# Design review: a minibinder for a MarR-type helix-turn-helix protein

A methionine near the end of a target helix is the most distinctive residue of this site, a flexible hydrophobic side chain with two histidines close by. The target is an HTH marR-type domain-containing protein from the Bacteroidota/Chlorobiota group.

Target sequence: MNQTYSTCVAMERASDLFLSLHNLNAKLMKSMDAHLSMHGISFTEYHILHTLSEASNQTMSRIDLARSVELSASGVTRLIAPMEKLGMVKKEKHPRDARKSLVKLSDSGQRVLEDSSVTFNETSATLFVTLSETQQSKMNQLCARVKR

Starting binder, 73 residues: DDFDVDGLDEDRLLVLIIAFRRNQRRWREYFRENPGDPELARRYKRYMRYSGPNFFRVIRRYRELKNRRRRRR

Predicted structure:
Amino acid sequence: MNQTYSTCVAMERASDLFLSLHNLNAKLMKSMDAHLSMHGISFTEYHILHTLSEASNQTMSRIDLARSVELSASGVTRLIAPMEKLGMVKKEKHPRDARKSLVKLSDSGQRVLEDSSVTFNETSATLFVTLSETQQSKMNQLCARVKR
Amino acid sequence: DDFDVDGLDEDRLLVLIIAFRRNQRRWREYFRENPGDPELARRYKRYMRYSGPNFFRVIRRYRELKNRRRRRR
Repeated sequence: MNQTYSTCVAMERASDLFLSLHNLNAKLMKSMDAHLSMHGISFTEYHILHTLSEASNQTMSRIDLARSVELSASGVTRLIAPMEKLGMVKKEKHPRDARKSLVKLSDSGQRVLEDSSVTFNETSATLFVTLSETQQSKMNQLCARVKR
Repeated sequence: DDFDVDGLDEDRLLVLIIAFRRNQRRWREYFRENPGDPELARRYKRYMRYSGPNFFRVIRRYRELKNRRRRRR
């Protein structure tokens, strides 16, 4: 009886934590998307540009990019198409495997990233202003411990 | 509620104004060269529905701060 009660409470606590994180993320994303929209991009598009900027030669395969930004391959393709049309990224063929599609950050995309990074950093600081630097660092540590 | 301009100073508001106008030019140039792209046209409509009201708030706040600075002179 006591073990059954303790197990139910632990399961409820973990479920509540999951819902809290989901709801928090949804609210943070709404605010970030609103601020980044002045630059013509969503957070997900910002994340793509940022990830490409840190890659070797600012180039990644579509599969690696999808993995890095936690999207499906089709999800990345759907976002990359309009970004390429607007000149933020370029499609390239892999030099050793023509079946691999590469995505490269363009000069225009680099400029968009640089301008929007200021907005991203300022918005992030505002979103977490009620937490001390120590509390923010601790939250980062706790998130890193959650099984991936 | 998701977009608060009251905490932004004049320089930050100007950066956002410039960014929005630069993005509008990017879209305008694309459609000039590619007038028949319904997929990107739908994306543009969604973008403007979402960002347009926030842009007006940025402009209004920028003008308010600029007017206050001039009166103090």

That methionine is target M38, and the binder approaches it with an N-terminal loop and two helices. Residues below belong to the binder unless labelled as the target's. All structures and outcomes are computed rather than measured, so real binding may differ. Each round modifies the baseline, the best design so far.

## Round 1: R12A and F20N

In helix 1, R12 forms a salt bridge with target E122, while F20 rests against target M38 and shares a backbone hydrogen bond with it. Relative to the baseline, the pair is predicted to strengthen the association, and both replacements are carried forward.

A12 still touches target E122, and N20 has no lasting contact. In the loop, D4 and L8 now engage target H35, and G7 hydrogen-bonds to target T126, though a few other contacts lapse. Smaller side chains may let the loop settle closer, but neither replacement can be credited alone.

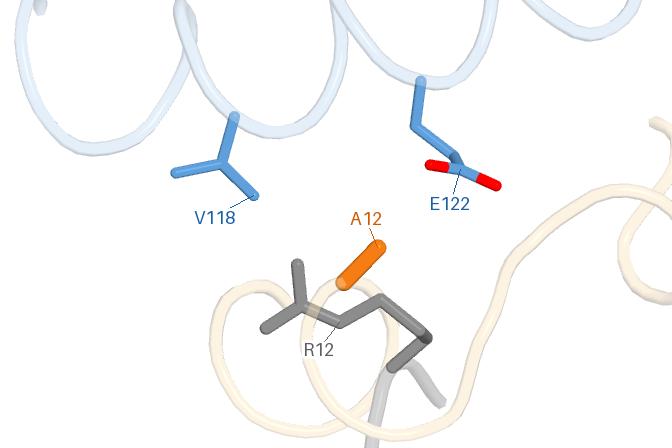
R12A is shown with the old side chain in gray, the new one in orange and target V118 and E122 in blue. Here and below, any dashes link polar atoms that lie close in one sampled model; the text follows the consensus of the predictions, so the two can differ.

## Round 2: N23S

N23, in helix 1, hydrogen-bonds to the backbone of target H39. Predicted binding under N23S is greatly impaired, so the baseline stands. Serine touches target H39 and bonds to the backbone of target G40, while G7 and L8 lose their contacts. The shorter side chain may draw the binder into a position that costs the loop its hold.

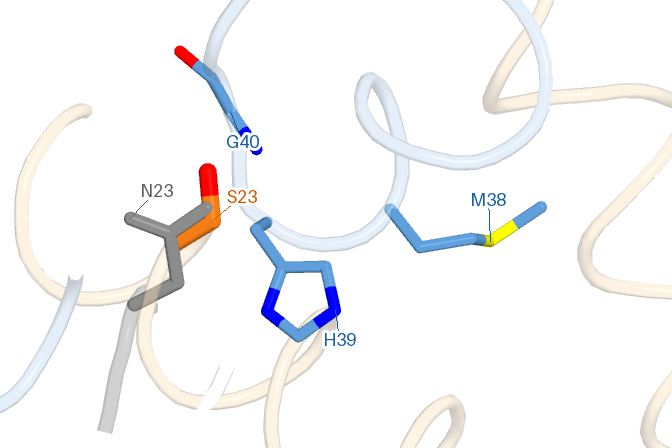
N23S is shown with target M38, H39 and G40.

## Round 3: L8R and L40I

Loop residue L8 lies against target H35 and E122, and L40 in helix 2 covers target P82, K85 and L86. With both replacements, the modelled complex seems more loosely bound, and neither is kept.

R8 gains a salt bridge to target E122 and hydrogen bonds to target H35 and T123, and I40 keeps leucine's partners. However, G7, V15 and L16 each lose a contact. The new polar bonds may not repay those losses and the cost of stripping water from arginine.

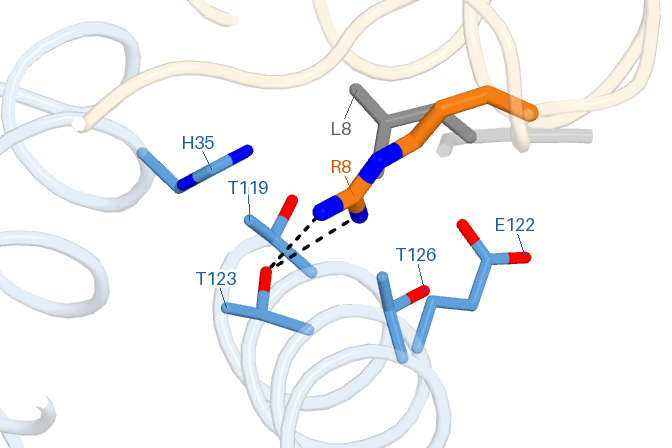
L8R is shown with target H35, E122, T123 and T126.

## Round 4: D11R

D11, early in helix 1, has no consistent contact with the target. The computed verdict on D11R is improved binding, and it joins the baseline. R11 lies against target V118, probably through the hydrocarbon part of its longer side chain. Exchanging a negative charge for a positive one may also suit a target helix that carries the acidic D115 and E122.

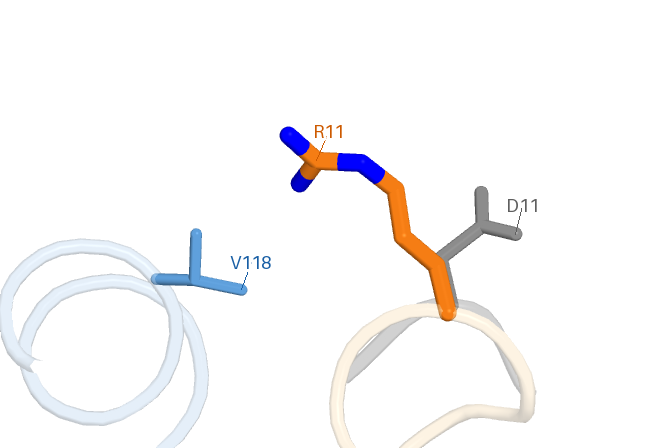
D11R is shown with target V118.

## Round 5: N23Q

In this baseline, N23 only grazes target H39 and G40. For this binder, N23Q is predicted to hinder binding severely and is dropped. Glutamine presses against target H39 and hydrogen-bonds to its backbone. Since both a longer and a shorter side chain fare badly, fit may matter more here than an added bond.

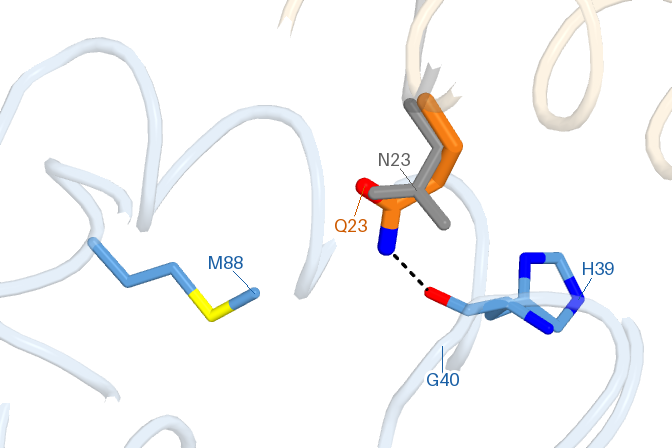
N23Q is shown with target H39, G40 and M88.

## Round 6: N23S and Y30V

N23 sits lightly by target H39 and G40, and Y30, further along helix 1, leans on target K85. This variant is expected to be a much weaker binder than the baseline and is set aside. S23 hydrogen-bonds to target H39, V30 merely brushes target L86, and the loop loses contacts with target H35 and T126. The loop changes echo round 2, and losing the aromatic ring may add to the cost.

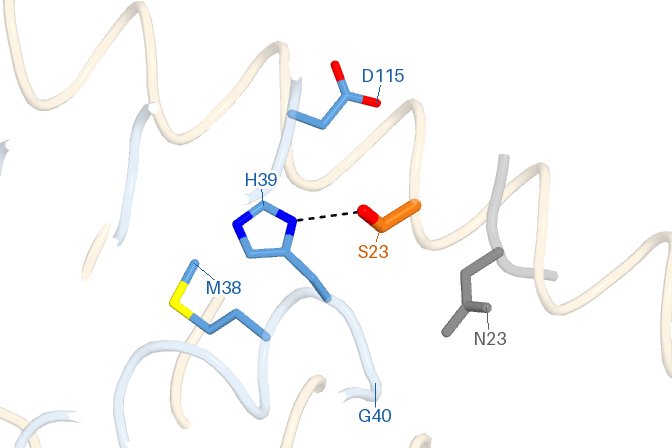
N23S is shown with target M38, H39, G40 and D115.

## Round 7: L8R and R26F

L8 contacts target H35 and E122, while R26 in helix 1 lies along target L86 and hydrogen-bonds to target S108. The pair greatly weakens the predicted association relative to the baseline, which stays in place. No reliable arrangement of the complex emerges, so contacts cannot explain the result.

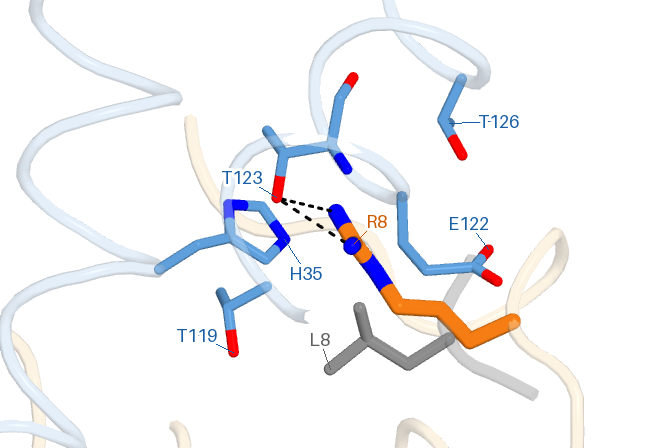
L8R is shown with target H35, T119, E122 and T123.

## Round 8: Y47Q and V58H

In helix 2, Y47 covers target G40 and hydrogen-bonds to the backbone of target M38, a residue that V58 scarcely reaches. Modelled binding under these replacements is badly impaired, and both are discarded. Q47 bonds to the backbone of target G40, and H58 meets target M38, while F3 loses target A34 and M38. Histidine may displace F3, or glutamine may seat the helix differently.

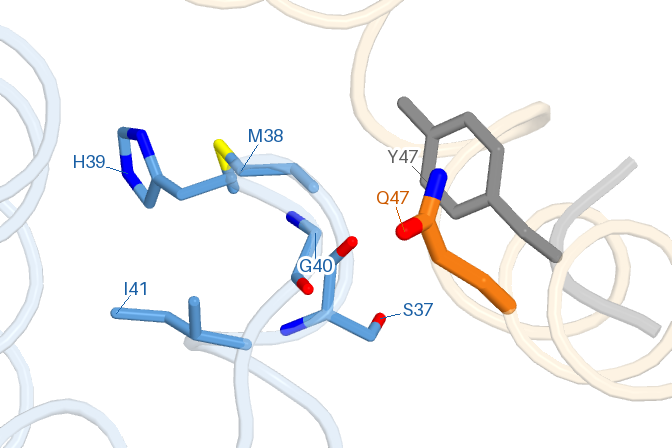
Y47Q is shown with target S37, M38 and G40.

## Round 9: A19V and N23S

A19 in helix 1 touches target D115, and N23 skims target H39 and G40. With this pair, the computed complex seems far more loosely bound, so the baseline is retained. V19 reaches target H39, D115 and V118, and S23 bonds to target H39, but G7 and L8 again lose contacts. Local gains seem to come at the loop's expense, as with serine alone.

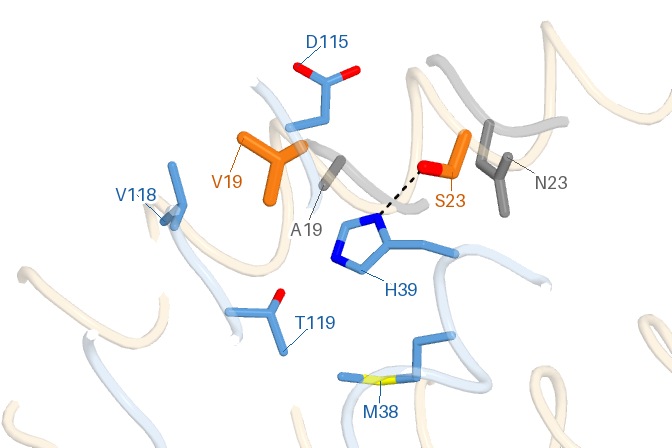
A19V and N23S are shown with target H39, D115 and V118, with the old binder laid onto the new pose.

## Round 10: R22L

R22, in helix 1, forms a salt bridge with target D115 and lies against the like-charged target R111. The predicted verdict on R22L is sharply reduced binding, and arginine stays. Leucine finds no stable partner, and R11, A19 and R26 also lose contacts. The salt bridge apparently outweighs any repulsion and may help align the helix.

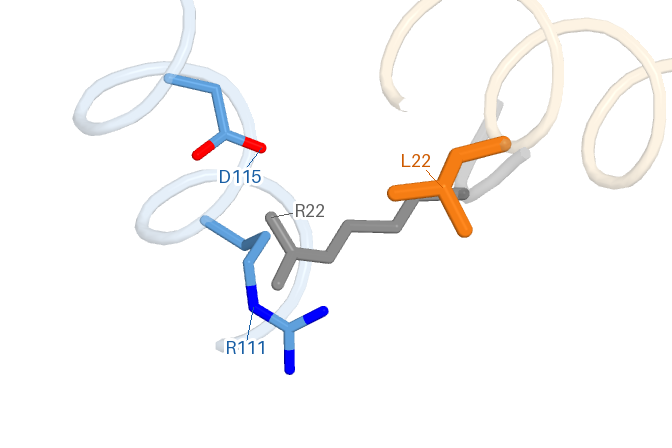
R22L is shown with target R111 and D115.

## Round 11: R26F and L40I

R26 engages target L86 and S108, and L40 sits on target P82, K85 and L86. For this binder, the pair is expected to hinder binding greatly and is not adopted. F26 keeps target L86 but cannot make the side-chain hydrogen bond, and I40 has no persistent contact. Either loss could loosen this end of the interface.

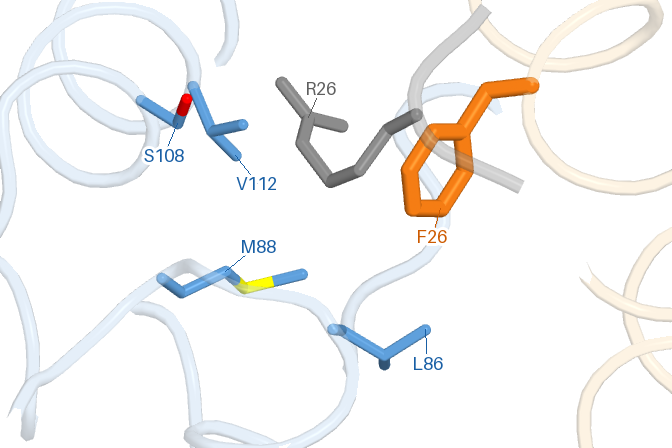
R26F is shown with target L86, M88, S108 and V112.

## Round 12: V15M and Y50V

V15 in helix 1 touches target D115 and V118. Y50 in helix 2 spans target A34, S37 and M38 and hydrogen-bonds to the backbone of the first. The variant is modelled as a far weaker binder than the baseline and goes no further.

M15 makes no regular contact, V50 hardly reaches target S37, and G7 and L8 let go. Valine lacks tyrosine's reach and hydroxyl, a plausible cause, though the methionine may share responsibility.

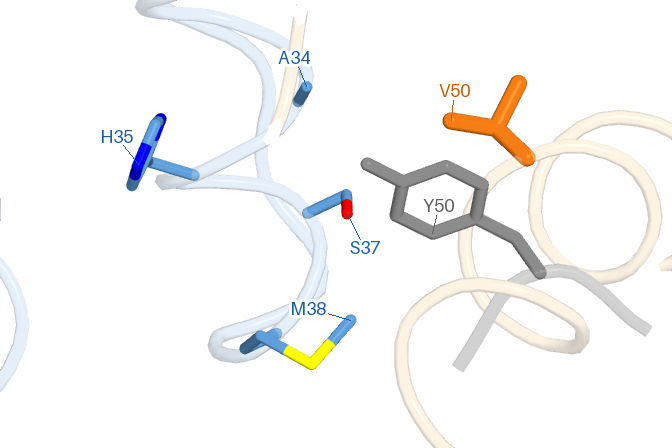
Y50V is shown with target A34, H35, S37 and M38.

## Round 13: R26F

R26, the partner of target L86 and S108, is now replaced alone. Relative to the baseline, R26F greatly weakens the computed association and is rejected. The ring touches target L86, but the hydrogen bond disappears, along with contacts from L8, A19 and Y30. Hydrophobic contact seems insufficient here, and this replacement could account for much of rounds 7 and 11.

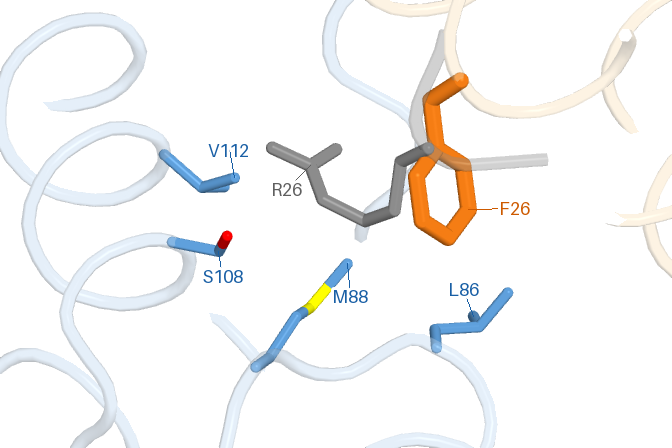
R26F is shown among target L86, M88, S108 and V112.

## Round 14: N23S and P53E

N23 is in faint contact with target H39 and G40, and P53 in helix 2 has no regular target partner. Predicted binding under the pair is heavily impaired, leaving the baseline unchanged. S23 bonds to target H39, E53 remains unengaged, and loop contacts with target H35 and T126 vanish. This resembles serine alone, although a cost from E53 cannot be excluded.

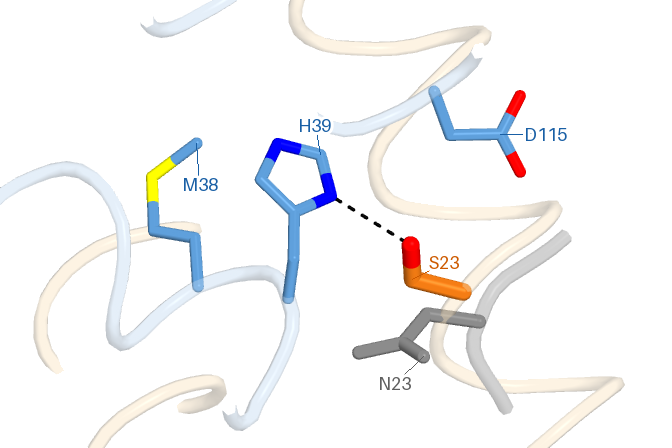
N23S is shown with target M38, H39 and D115, with the old binder laid onto the new pose.

## Round 15: A19V

The methyl group of A19 sits by target D115. With A19V, the complex is predicted to be much more loosely bound, so alanine remains. The binder's placement is too uncertain to give contacts. Branched valine may crowd the interface or suit the helix less well, although it does find room alongside S23 in the much weaker predicted complex of round 9.

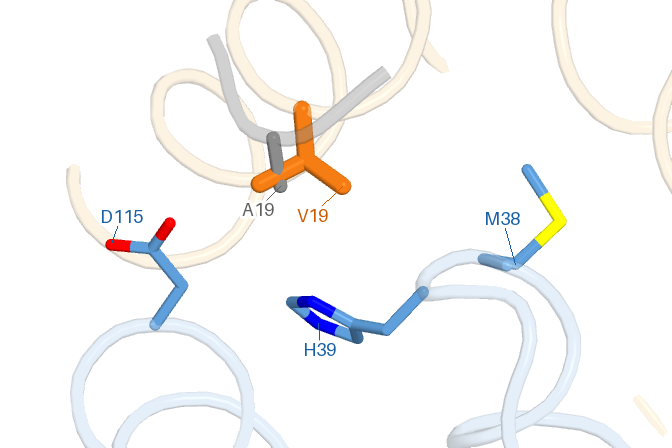
A19V is shown with target M38, H39 and D115.

## Round 16: D4R and L40F

Loop residue D4 makes a backbone hydrogen bond to target H35, and L40 rests on target P82, K85 and L86. The modelled verdict is greatly reduced binding, and neither replacement is retained. Without a dependable structure, the effects of the charge reversal and the bulkier ring remain unexplained.

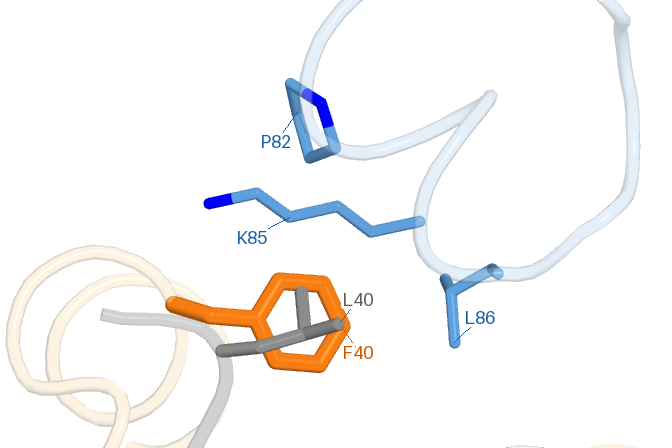
L40F is shown with target P82, K85 and L86.

## Round 17: F3V

F3, in the loop, spreads across target A34, H35 and M38. For this binder, F3V strongly hinders predicted binding and is dropped. Valine keeps target H35 and M38 but misses target A34, and D2, G7 and L8 lose contacts. The broad ring probably anchors the surrounding loop.

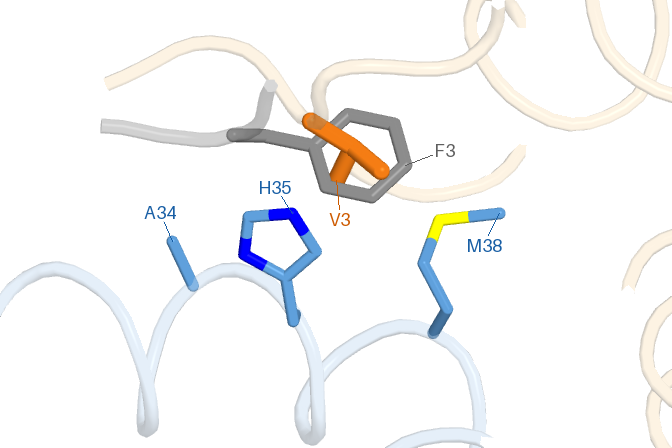
F3V is shown with target A34, H35 and M38.

## Round 18: L16A

L16, in helix 1, nestles against target M38 and H39. The L16A variant is computed to be a weaker binder than the baseline, so leucine stays. Alanine retains only target M38, while A19 picks up target H39 and the loop adds backbone hydrogen bonds. These gains may partly offset the lost hydrophobic surface.

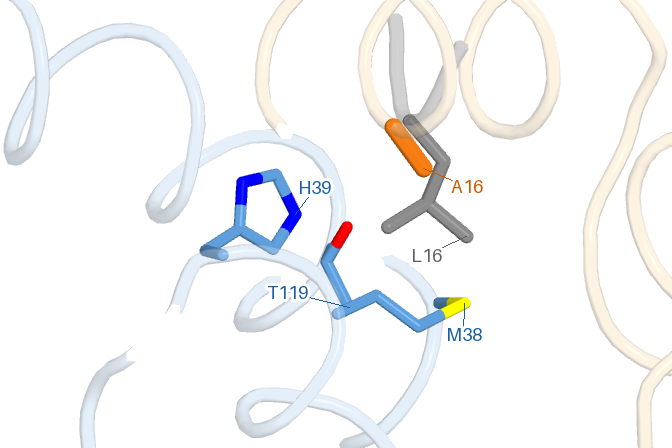
L16A is shown with target M38, H39 and T119.

## Round 19: L40Y and Y47T

L40 contacts target P82, K85 and L86, while Y47 lies over target G40 and bonds to the backbone of target M38. The pair is predicted to weaken the association greatly, and the baseline holds. The resulting pose is too uncertain to explain why, though extra bulk at position 40 and lost reach at 47 are both plausible causes.

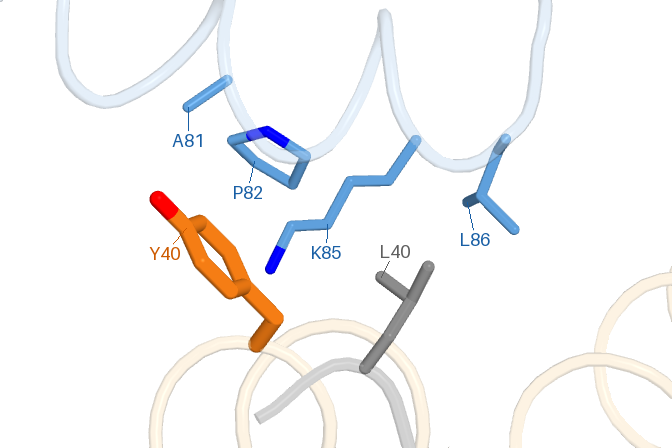
L40Y is shown with target A81, P82, K85 and L86.

## The resulting design

The best design is that of round 4, carrying D11R, R12A and F20N. It is predicted to bind far better than the start, and its interface is modelled with confidence.

Final sequence: DDFDVDGLDERALLVLIIANRRNQRRWREYFRENPGDPELARRYKRYMRYSGPNFFRVIRRYRELKNRRRRRR

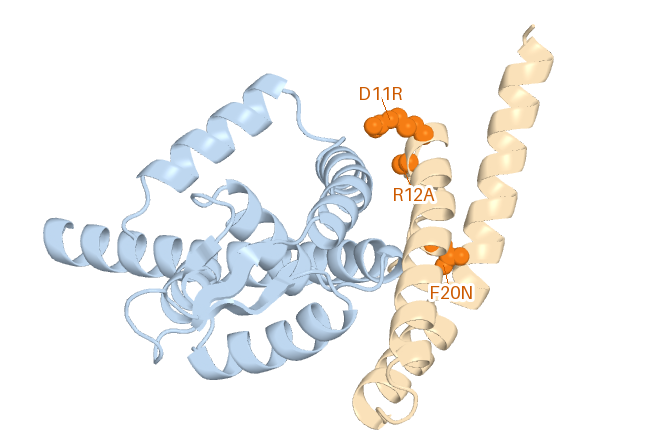
The final complex is shown with the target in pale blue, the binder in pale orange and the side chains that differ from the start as orange spheres.

## What this target wants

The predictions favor hydrophobic and aromatic side chains around target M38. Single replacements support F3 and L16. Y47 and Y50 add hydrogen bonds to the target backbone, and L40 covers the patch at target P82, K85 and L86, but the evidence for these three comes only from paired replacements.

Along helix 1, the predictions favor arginine at 11 against target V118, at 22 for the salt bridge to target D115, and at 26 for target L86 and S108. They also prefer a small alanine at 19, asparagine at 23, and A12 with N20 as a pair.

The changes to avoid are hydrophobic replacements of R22 or R26, shrinking F3 or L16, valine at 19, and serine or glutamine at 23. A new local bond is a poor guide by itself, because several variants gain one while the N-terminal loop loses contacts with target H35 or T126 and predicted binding falls.